# A nanobody against a bacterial DUF3024 domain-containing protein

A tryptophan on a strand marks this site on a bacterial DUF3024 domain-containing protein, alongside a loop bearing proline and phenylalanine and some helical surface. All structures and binding effects here come from computation rather than experiment.

Target sequence: MTDRSTPFCGAGLFMGQRDRILEGLETLCQAHDVVVEKRGRGYSLLSRRTGAPVARLRPTDDPEKVQVLWWNGERWKDPGPFGRLTMPVDQAVEYIASEPAFWIHV

Starting nanobody: QLQLVESGGGLVQAGGSMRLSCAASGSVAGAMMGWHRQAPGKQRELVAAIVSRVPVYDDSVKGRFTISRDNTKNTVYLQMNSLKVEDTAVYYCARKENIRAERSYWGQGTQVTVSS

Structure prediction before any mutation:
Amino acid sequence: MTDRSTPFCGAGLFMGQRDRILEGLETLCQAHDVVVEKRGRGYSLLSRRTGAPVARLRPTDDPEKVQVLWWNGERWKDPGPFGRLTMPVDQAVEYIASEPAFWIHV
Amino acid sequence: QLQLVESGGGLVQAGGSMRLSCAASGSVAGAMMGWHRQAPGKQRELVAAIVSRVPVYDDSVKGRFTISRDNTKNTVYLQMNSLKVEDTAVYYCARKENIRAERSYWGQGTQVTVSS
Repeated sequence: MTDRSTPFCGAGLFMGQRDRILEGLETLCQAHDVVVEKRGRGYSLLSRRTGAPVARLRPTDDPEKVQVLWWNGERWKDPGPFGRLTMPVDQAVEYIASEPAFWIHV
Repeated sequence: QLQLVESGGGLVQAGGSMRLSCAASGSVAGAMMGWHRQAPGKQRELVAAIVSRVPVYDDSVKGRFTISRDNTKNTVYLQMNSLKVEDTAVYYCARKENIRAERSYWGQGTQVTVSS
């Protein structure tokens, strides 16, 4: 697979495989007007309506945990002095869903 | 203006335990809260953070330190067990409003000294 694919929201499969991160993102897709774009080693969550970046999840060495990133208008960023923000996939989804700062351009 | 005040530092023997507290003048709920430390001649480094309900730890303290938050007291704690001489540093509490905020607030720091 190249760096990116067509944005989608669906059954939690990518290229015929179950993906732990994609499975977690399905609940956001079902509850919000967003789509998922596979890019590089991770997934970007975008507004379906505007295409605006919402959040990005990158895999870590722990398959149950992801790095959570935010869009600063130019690139995906860690949260400054707090370094890499990693957490279990399900908690990352809950955090993104409940944190207004991810949704300011949607 | 939001204030963060650390307490609980001091002198402790290696292998011992210590609990730091960070009292905030405003709500800690919904914010990113963390502990950083700075040893003499070193850069300040993240020790632990709590985001939403999820703790995050630097590998050097994982399994030994526990961060927690009491939203009713606007206080964040760092429980430090199995302390080592290399844990000696000034420990700072930090607050960031949310993942996008540019500004972080810092306390004055509290000295932790671990003797062998």

Numbering runs sequentially along each chain, without an antibody scheme. Mutations are always in the binder, and each variant is built on and compared with the baseline, the best design so far.

## 1. V56->Q

Which way does predicted affinity move with V56->Q? Upward, and this becomes the baseline. In CDR2, valine only grazes target L85 and T86. Glutamine rests against L85 and hydrogen-bonds to T86, including its backbone, so its longer, polar side chain seems to suit this strand. A like-charge approach between binder K62 and target K65 also disappears.

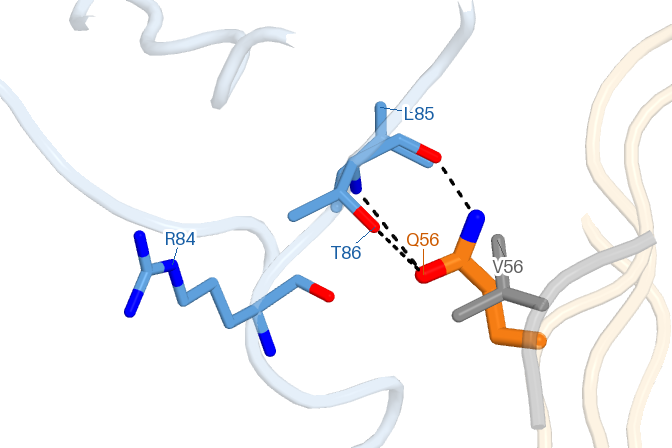
V56->Q beside target R84, L85 and T86, with the old side chain gray, the new one orange and target residues blue. The close-ups each come from a single predicted structure, whose polar contacts are dashed; some don't hold up in repeat predictions, and the text doesn't count them.

## 2. R100->H

Up, down or flat: how does R100->H affect modelled binding? Down. This CDR3 arginine lies against target W70, A101 and I104 and hydrogen-bonds to the backbones of W71 and A101. Histidine keeps W70 and I104 but loses those bonds, probably for lack of reach.

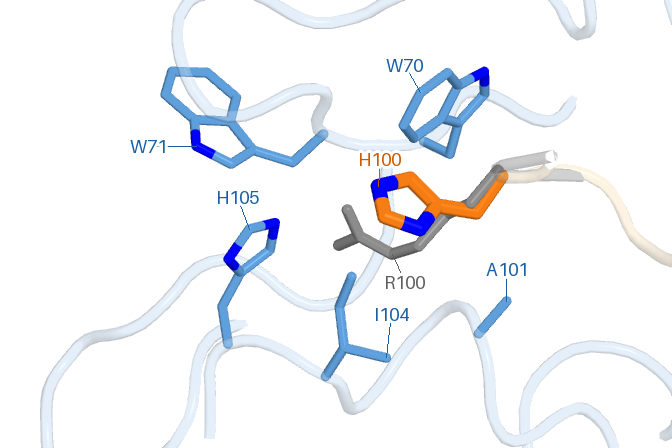
R100->H with target W70, W71, A101 and I104.

## 3. R103->Q

Does R103->Q improve predicted binding? No, it stays about the same, and the baseline stands. Neither side chain at this CDR3 position makes lasting contact with the target.

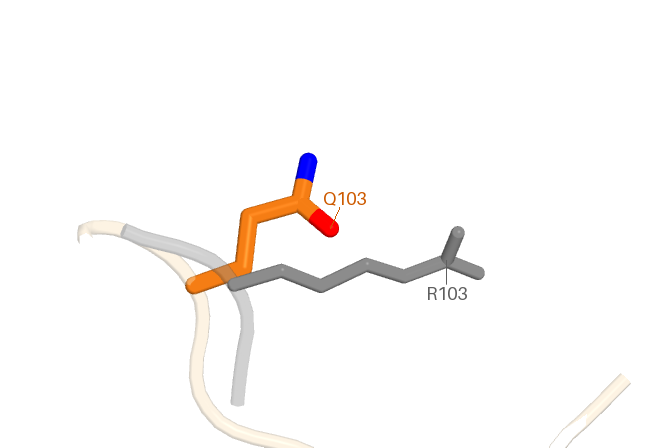
R103->Q, with no target residue near enough to draw.

## 4. R53->S

Does R53->S favor or disfavor computed binding? Neither, it seems, and arginine stays. Serine gives up the salt bridge from CDR2 to target E94, suggesting that the pairing adds little, as is common when water competes for the charges.

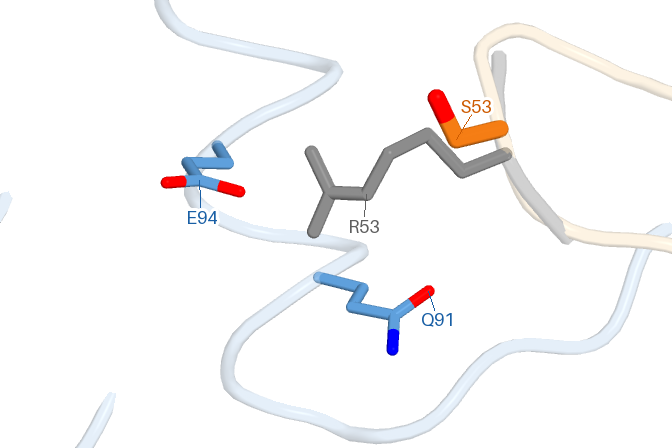
R53->S near target Q91 and E94.

## 5. R100->W

Where does R100->W take predicted affinity? Downward. Tryptophan meets target W70, P79, E99, A101 and F102, but makes none of arginine's backbone hydrogen bonds. The nanobody shifts, and its H36 loses a hydrogen bond to the target's P81 backbone. Broader packing apparently cannot compensate.

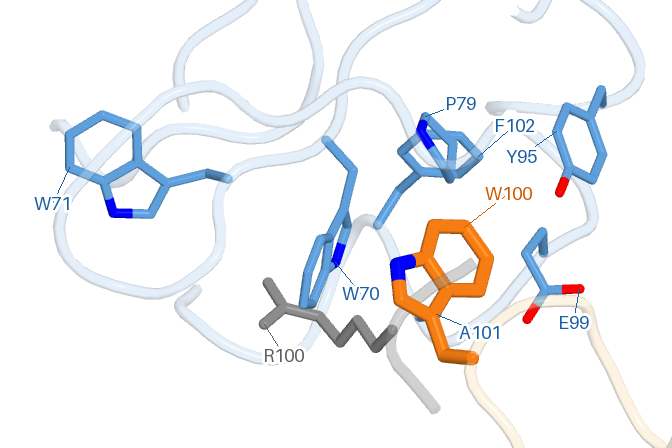
R100->W among target W70, P79, E99, A101 and F102.

## 6. M32->Y, M33->L, R95->V

Is modelled binding up, down or flat with M32->Y, M33->L and R95->V? Down. In CDR1, position 32 trades target P79 and F82 for packing and a hydrogen bond with target Y95. Binder positions 33 (CDR1) and 95 (CDR3) lose their faint touch on F82. A disturbed hold on that loop may matter, but no single mutation can be blamed.

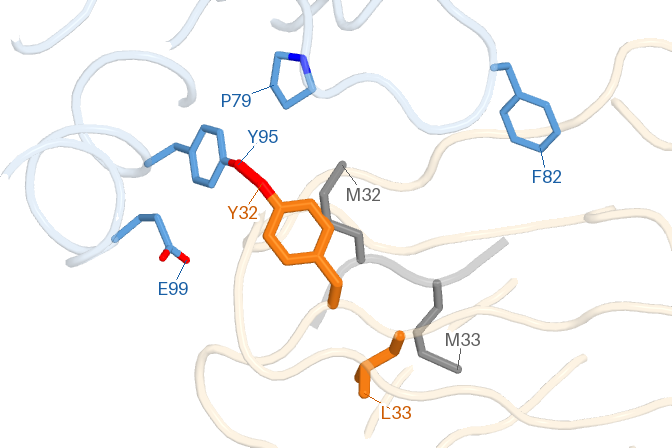
M32->Y and M33->L with target P79, F82 and Y95.

## 7. G34->L, A49->L, R100->F

Do G34->L, A49->L and R100->F strengthen predicted binding? No, it is far weaker. Binder L34 loses glycine's slight contact with target F82, while L49 adds target P81 to alanine's contact with F82. Binder F100 meets target W70, P79, A101 and F102 without arginine's hydrogen bonds, and the pose moves. Those missing bonds may contribute, as may the leucines' bulk.

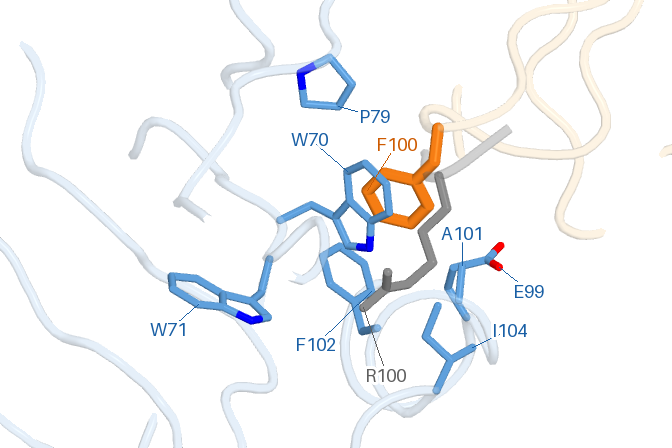
R100->F with target W70, P79, A101 and F102.

## 8. S52->A, Y57->A, I99->W

Do S52->A, Y57->A and I99->W favor or disfavor computed binding? They favor it, and all enter the baseline. In CDR2, A52 settles against target Y95, which serine only brushes, and A57 grazes target F82, where tyrosine has no steady contact. In CDR3, W99 keeps isoleucine's target partners W70, P79 and F102 and adds Y95, E99 and A101. Fuller coverage of this aromatic patch may help, but the pose also shifts and the credit cannot be divided.

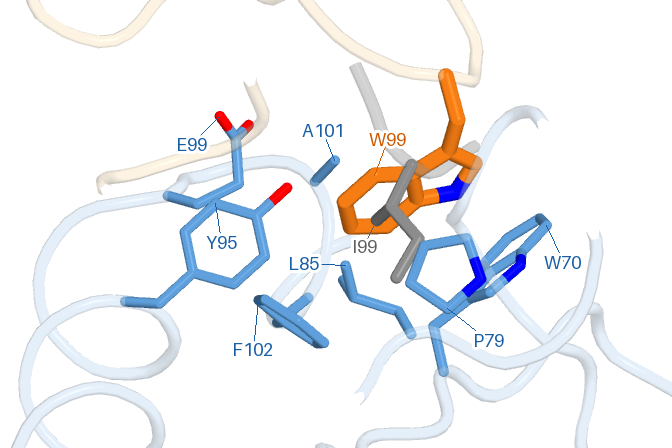
I99->W among target W70, P79, Y95 and F102.

## 9. W99->M

Which way does expected affinity move with W99->M? Nowhere, so tryptophan stays. Methionine loses target Y95 but keeps the remaining partners, and binder R100 regains its bond to the target's W71 backbone. A flexible hydrophobic chain apparently serves as well as the large ring.

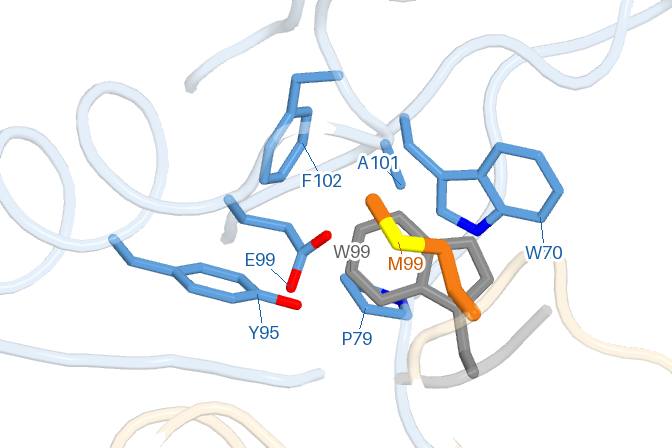
W99->M with target W70, Y95 and F102.

## 10. V54->L, W99->F, R100->S

Up, down or flat: what do V54->L, W99->F and R100->S do to predicted binding? Sharply down. Binder L54 still touches target M87, and F99 keeps tryptophan's partners. S100, however, barely reaches target W70 and loses I104, while binder N98 lets go of target E99. Shortening the arginine is the likeliest cause, though it is not isolated here.

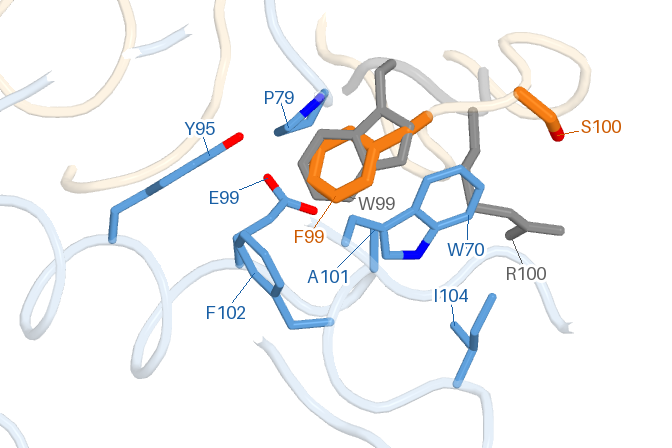
W99->F and R100->S with target W70, F102 and I104.

## 11. D58->Q

Does D58->Q improve modelled binding? No, it is about level, and aspartate stays. Both side chains at this CDR2 position lean on target F82, a contact that seems indifferent to the charge.

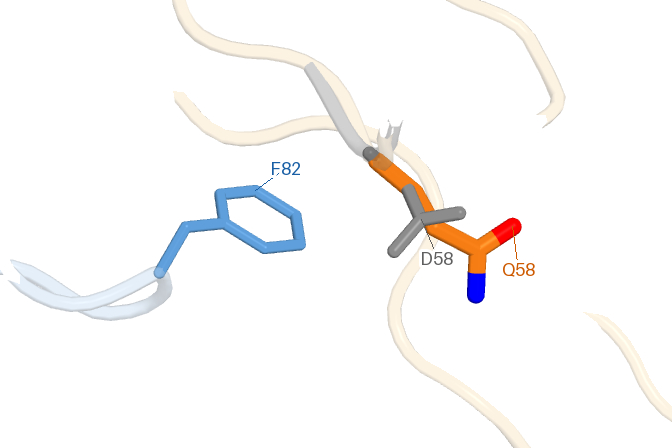
D58->Q beside target F82.

## 12. G30->Y, V51->L, D58->F

Do G30->Y, V51->L and D58->F favor or disfavor predicted binding? They strongly disfavor it. In the baseline, binder G30 skims target E99, V51 sits against target P81, L85 and Y95, and D58 meets target F82. Each replacement is larger, so crowding is possible, but the variant cannot be placed reliably enough for contacts to explain the drop.

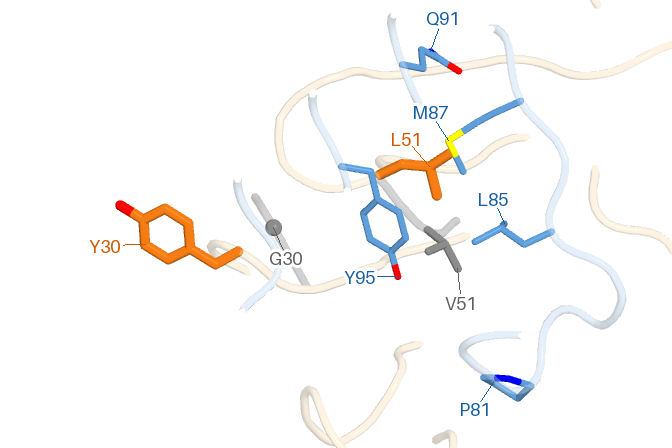
V51->L and G30->Y with target P81, L85 and Y95.

## 13. W99->F

Where does computed affinity go with W99->F alone? Upward, and F99 joins the baseline. Phenylalanine releases target Y95 but holds W70, P79, E99, A101 and F102, while binder R100 recovers its bond to the target's W71 backbone. The smaller ring may fill the patch while letting its neighbor settle. Methionine restores that bond too, without a gain, so the ring itself probably matters. This also points away from F99 as the problem in variant 10.

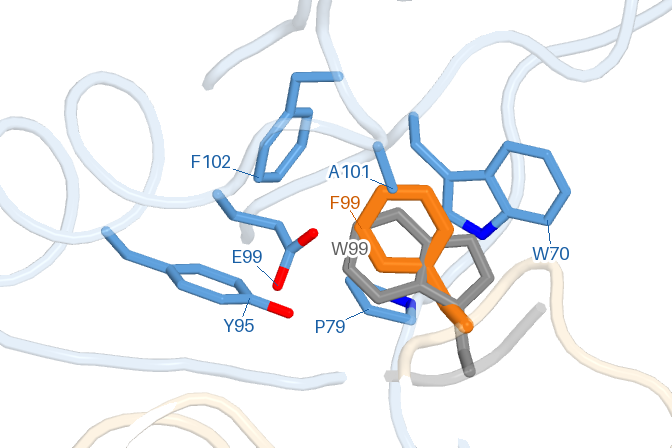
W99->F among target W70, P79, Y95 and F102.

## 14. R103->Q

Is predicted binding up, down or flat with R103->Q on this baseline? Flat, and the mutation is left out. As before, neither residue steadily engages the target.

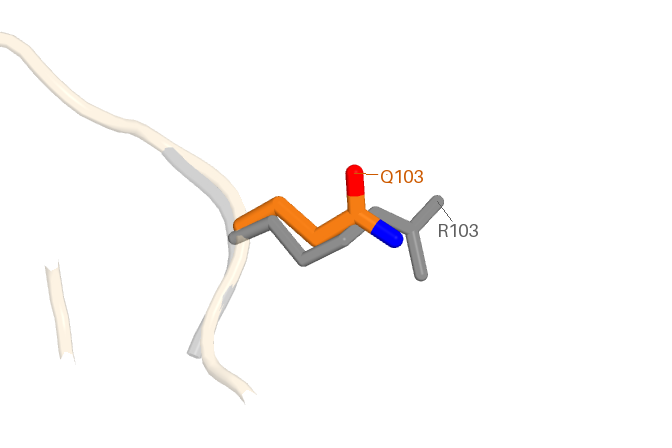
R103->Q, with no target residue within drawing range.

## 15. R53->N

Does R53->N tighten modelled binding? No, it hardly changes, so arginine remains. Asparagine loses the salt bridge to target E94 and only brushes Q91, while the backbone of binder A52 gains a hydrogen bond to Q91. The salt bridge again looks dispensable.

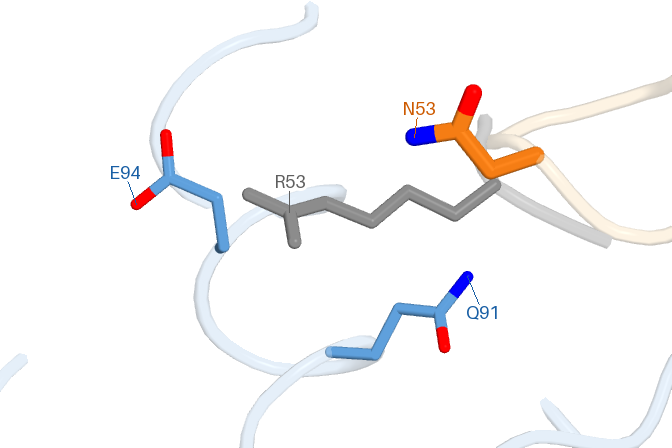
R53->N near target Q91 and E94.

## 16. F99->I

Does F99->I favor or disfavor expected binding? It disfavors it. Isoleucine keeps target W70 and F102 and adds a backbone hydrogen bond to W70, but loses P79, E99 and A101 as the pose shifts. The short, branched chain seems to cover too little of the patch.

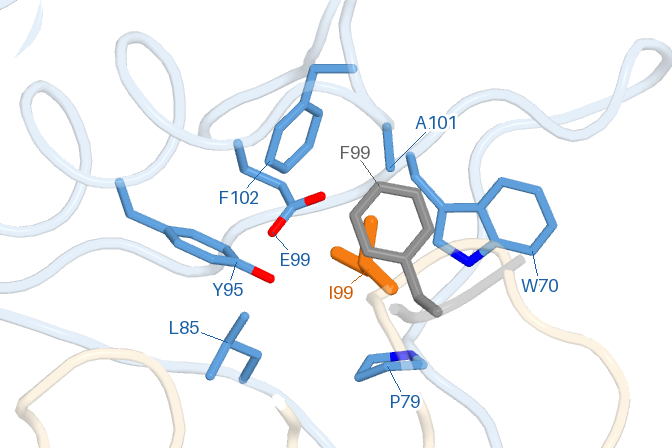
F99->I with target W70, P79, A101 and F102.

## 17. E97->H

Which way does predicted affinity move with E97->H? Steeply downward. This CDR3 glutamate scarcely meets target E99, whereas histidine hydrogen-bonds to it. Elsewhere, binder A49, A52 and V54 lose their packing against target F82, Y95 and L85, respectively. The local contacts do not explain the fall, though glutamate may support the binder loop's shape.

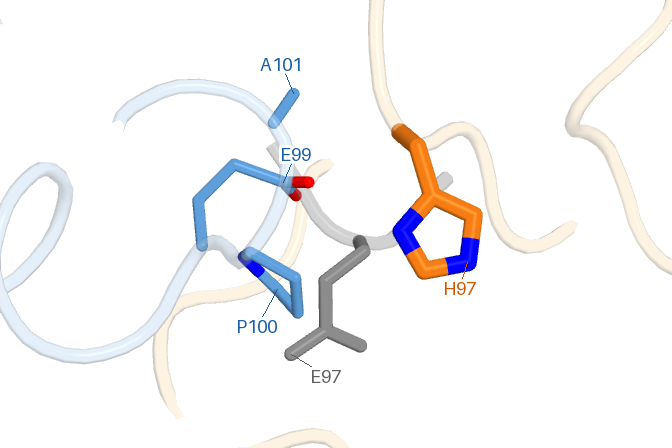
E97->H near target E99, P100 and A101, with the old binder laid onto the new pose.

## 18. V51->T, Q56->L, F99->H

Up, down or flat: how do V51->T, Q56->L and F99->H affect computed binding? Far down. In the baseline, binder V51 touches target L85 and Y95, Q56 meets target F82 and bonds to the R84 backbone, and F99 covers the patch around target W70. The mutations add polarity at hydrophobic contacts and remove a hydrogen-bonding amide. Any of that could hurt, but no trustworthy pose emerges to show it.

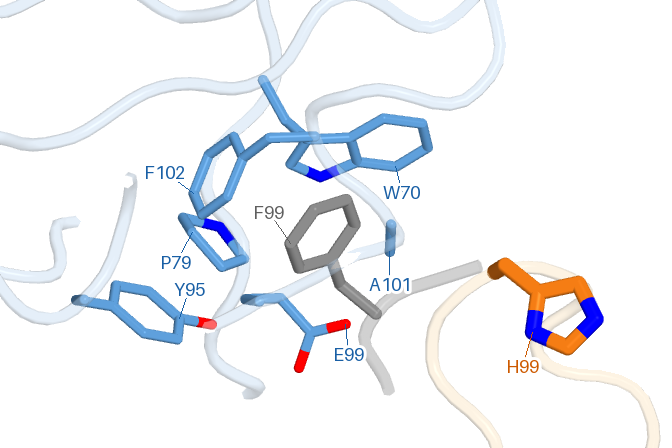
F99->H with target W70, P79 and F102, the variant laid onto the earlier design's pose.

## 19. F99->N

Does F99->N make predicted binding better? No, much worse. Of phenylalanine's target partners, asparagine keeps only W70. Binder R100 also loses its packing against W70 and its bonds to the target backbone. A small polar residue seems unable to cover the patch or hold its neighbor in place.

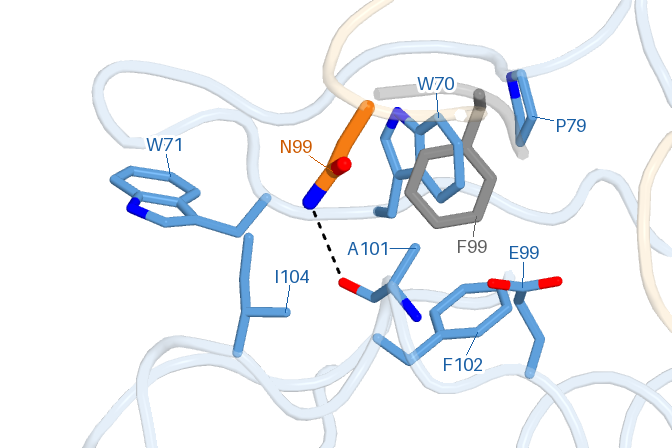
F99->N with target W70, W71, A101 and F102.

## The resulting design

The best design is variant 13, which carries S52->A, V56->Q, Y57->A and I99->F. It has a confidently modelled interface and is predicted to bind far better than the starting nanobody.

Final sequence: QLQLVESGGGLVQAGGSMRLSCAASGSVAGAMMGWHRQAPGKQRELVAAIVARVPQADDSVKGRFTISRDNTKNTVYLQMNSLKVEDTAVYYCARKENFRAERSYWGQGTQVTVSS

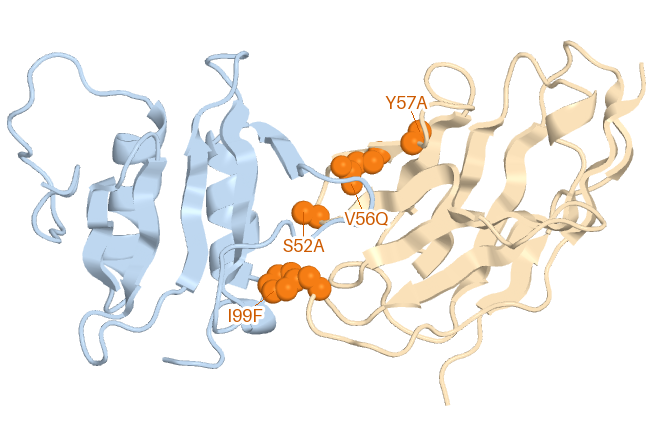
The final complex, target pale blue and binder pale orange, with side chains that differ from the start as orange spheres.

## What does this target want from a binder?

The predictions favor a CDR3 with phenylalanine at 99, against target W70, P79, A101 and F102, and arginine at 100, reaching the target backbone at W71 and A101. Tryptophan, methionine and isoleucine at 99 all trail phenylalanine.

Around that pair, they favor glutamine at binder 56 for hydrogen bonding to the target backbone. The preferred model also keeps compact nonpolar residues at binder 49, 51, 52 and 54 against target P81, F82, L85, M87 and Y95, helped by framework L46. Binder positions 53, 58 and 103 tolerate the polar replacements tried.

The predictions argue against asparagine at binder 99, histidine at 97 and exchanging R100 for a ring. Added bulk or polarity at binder 51 is also suspect, though that evidence comes only from combined mutations.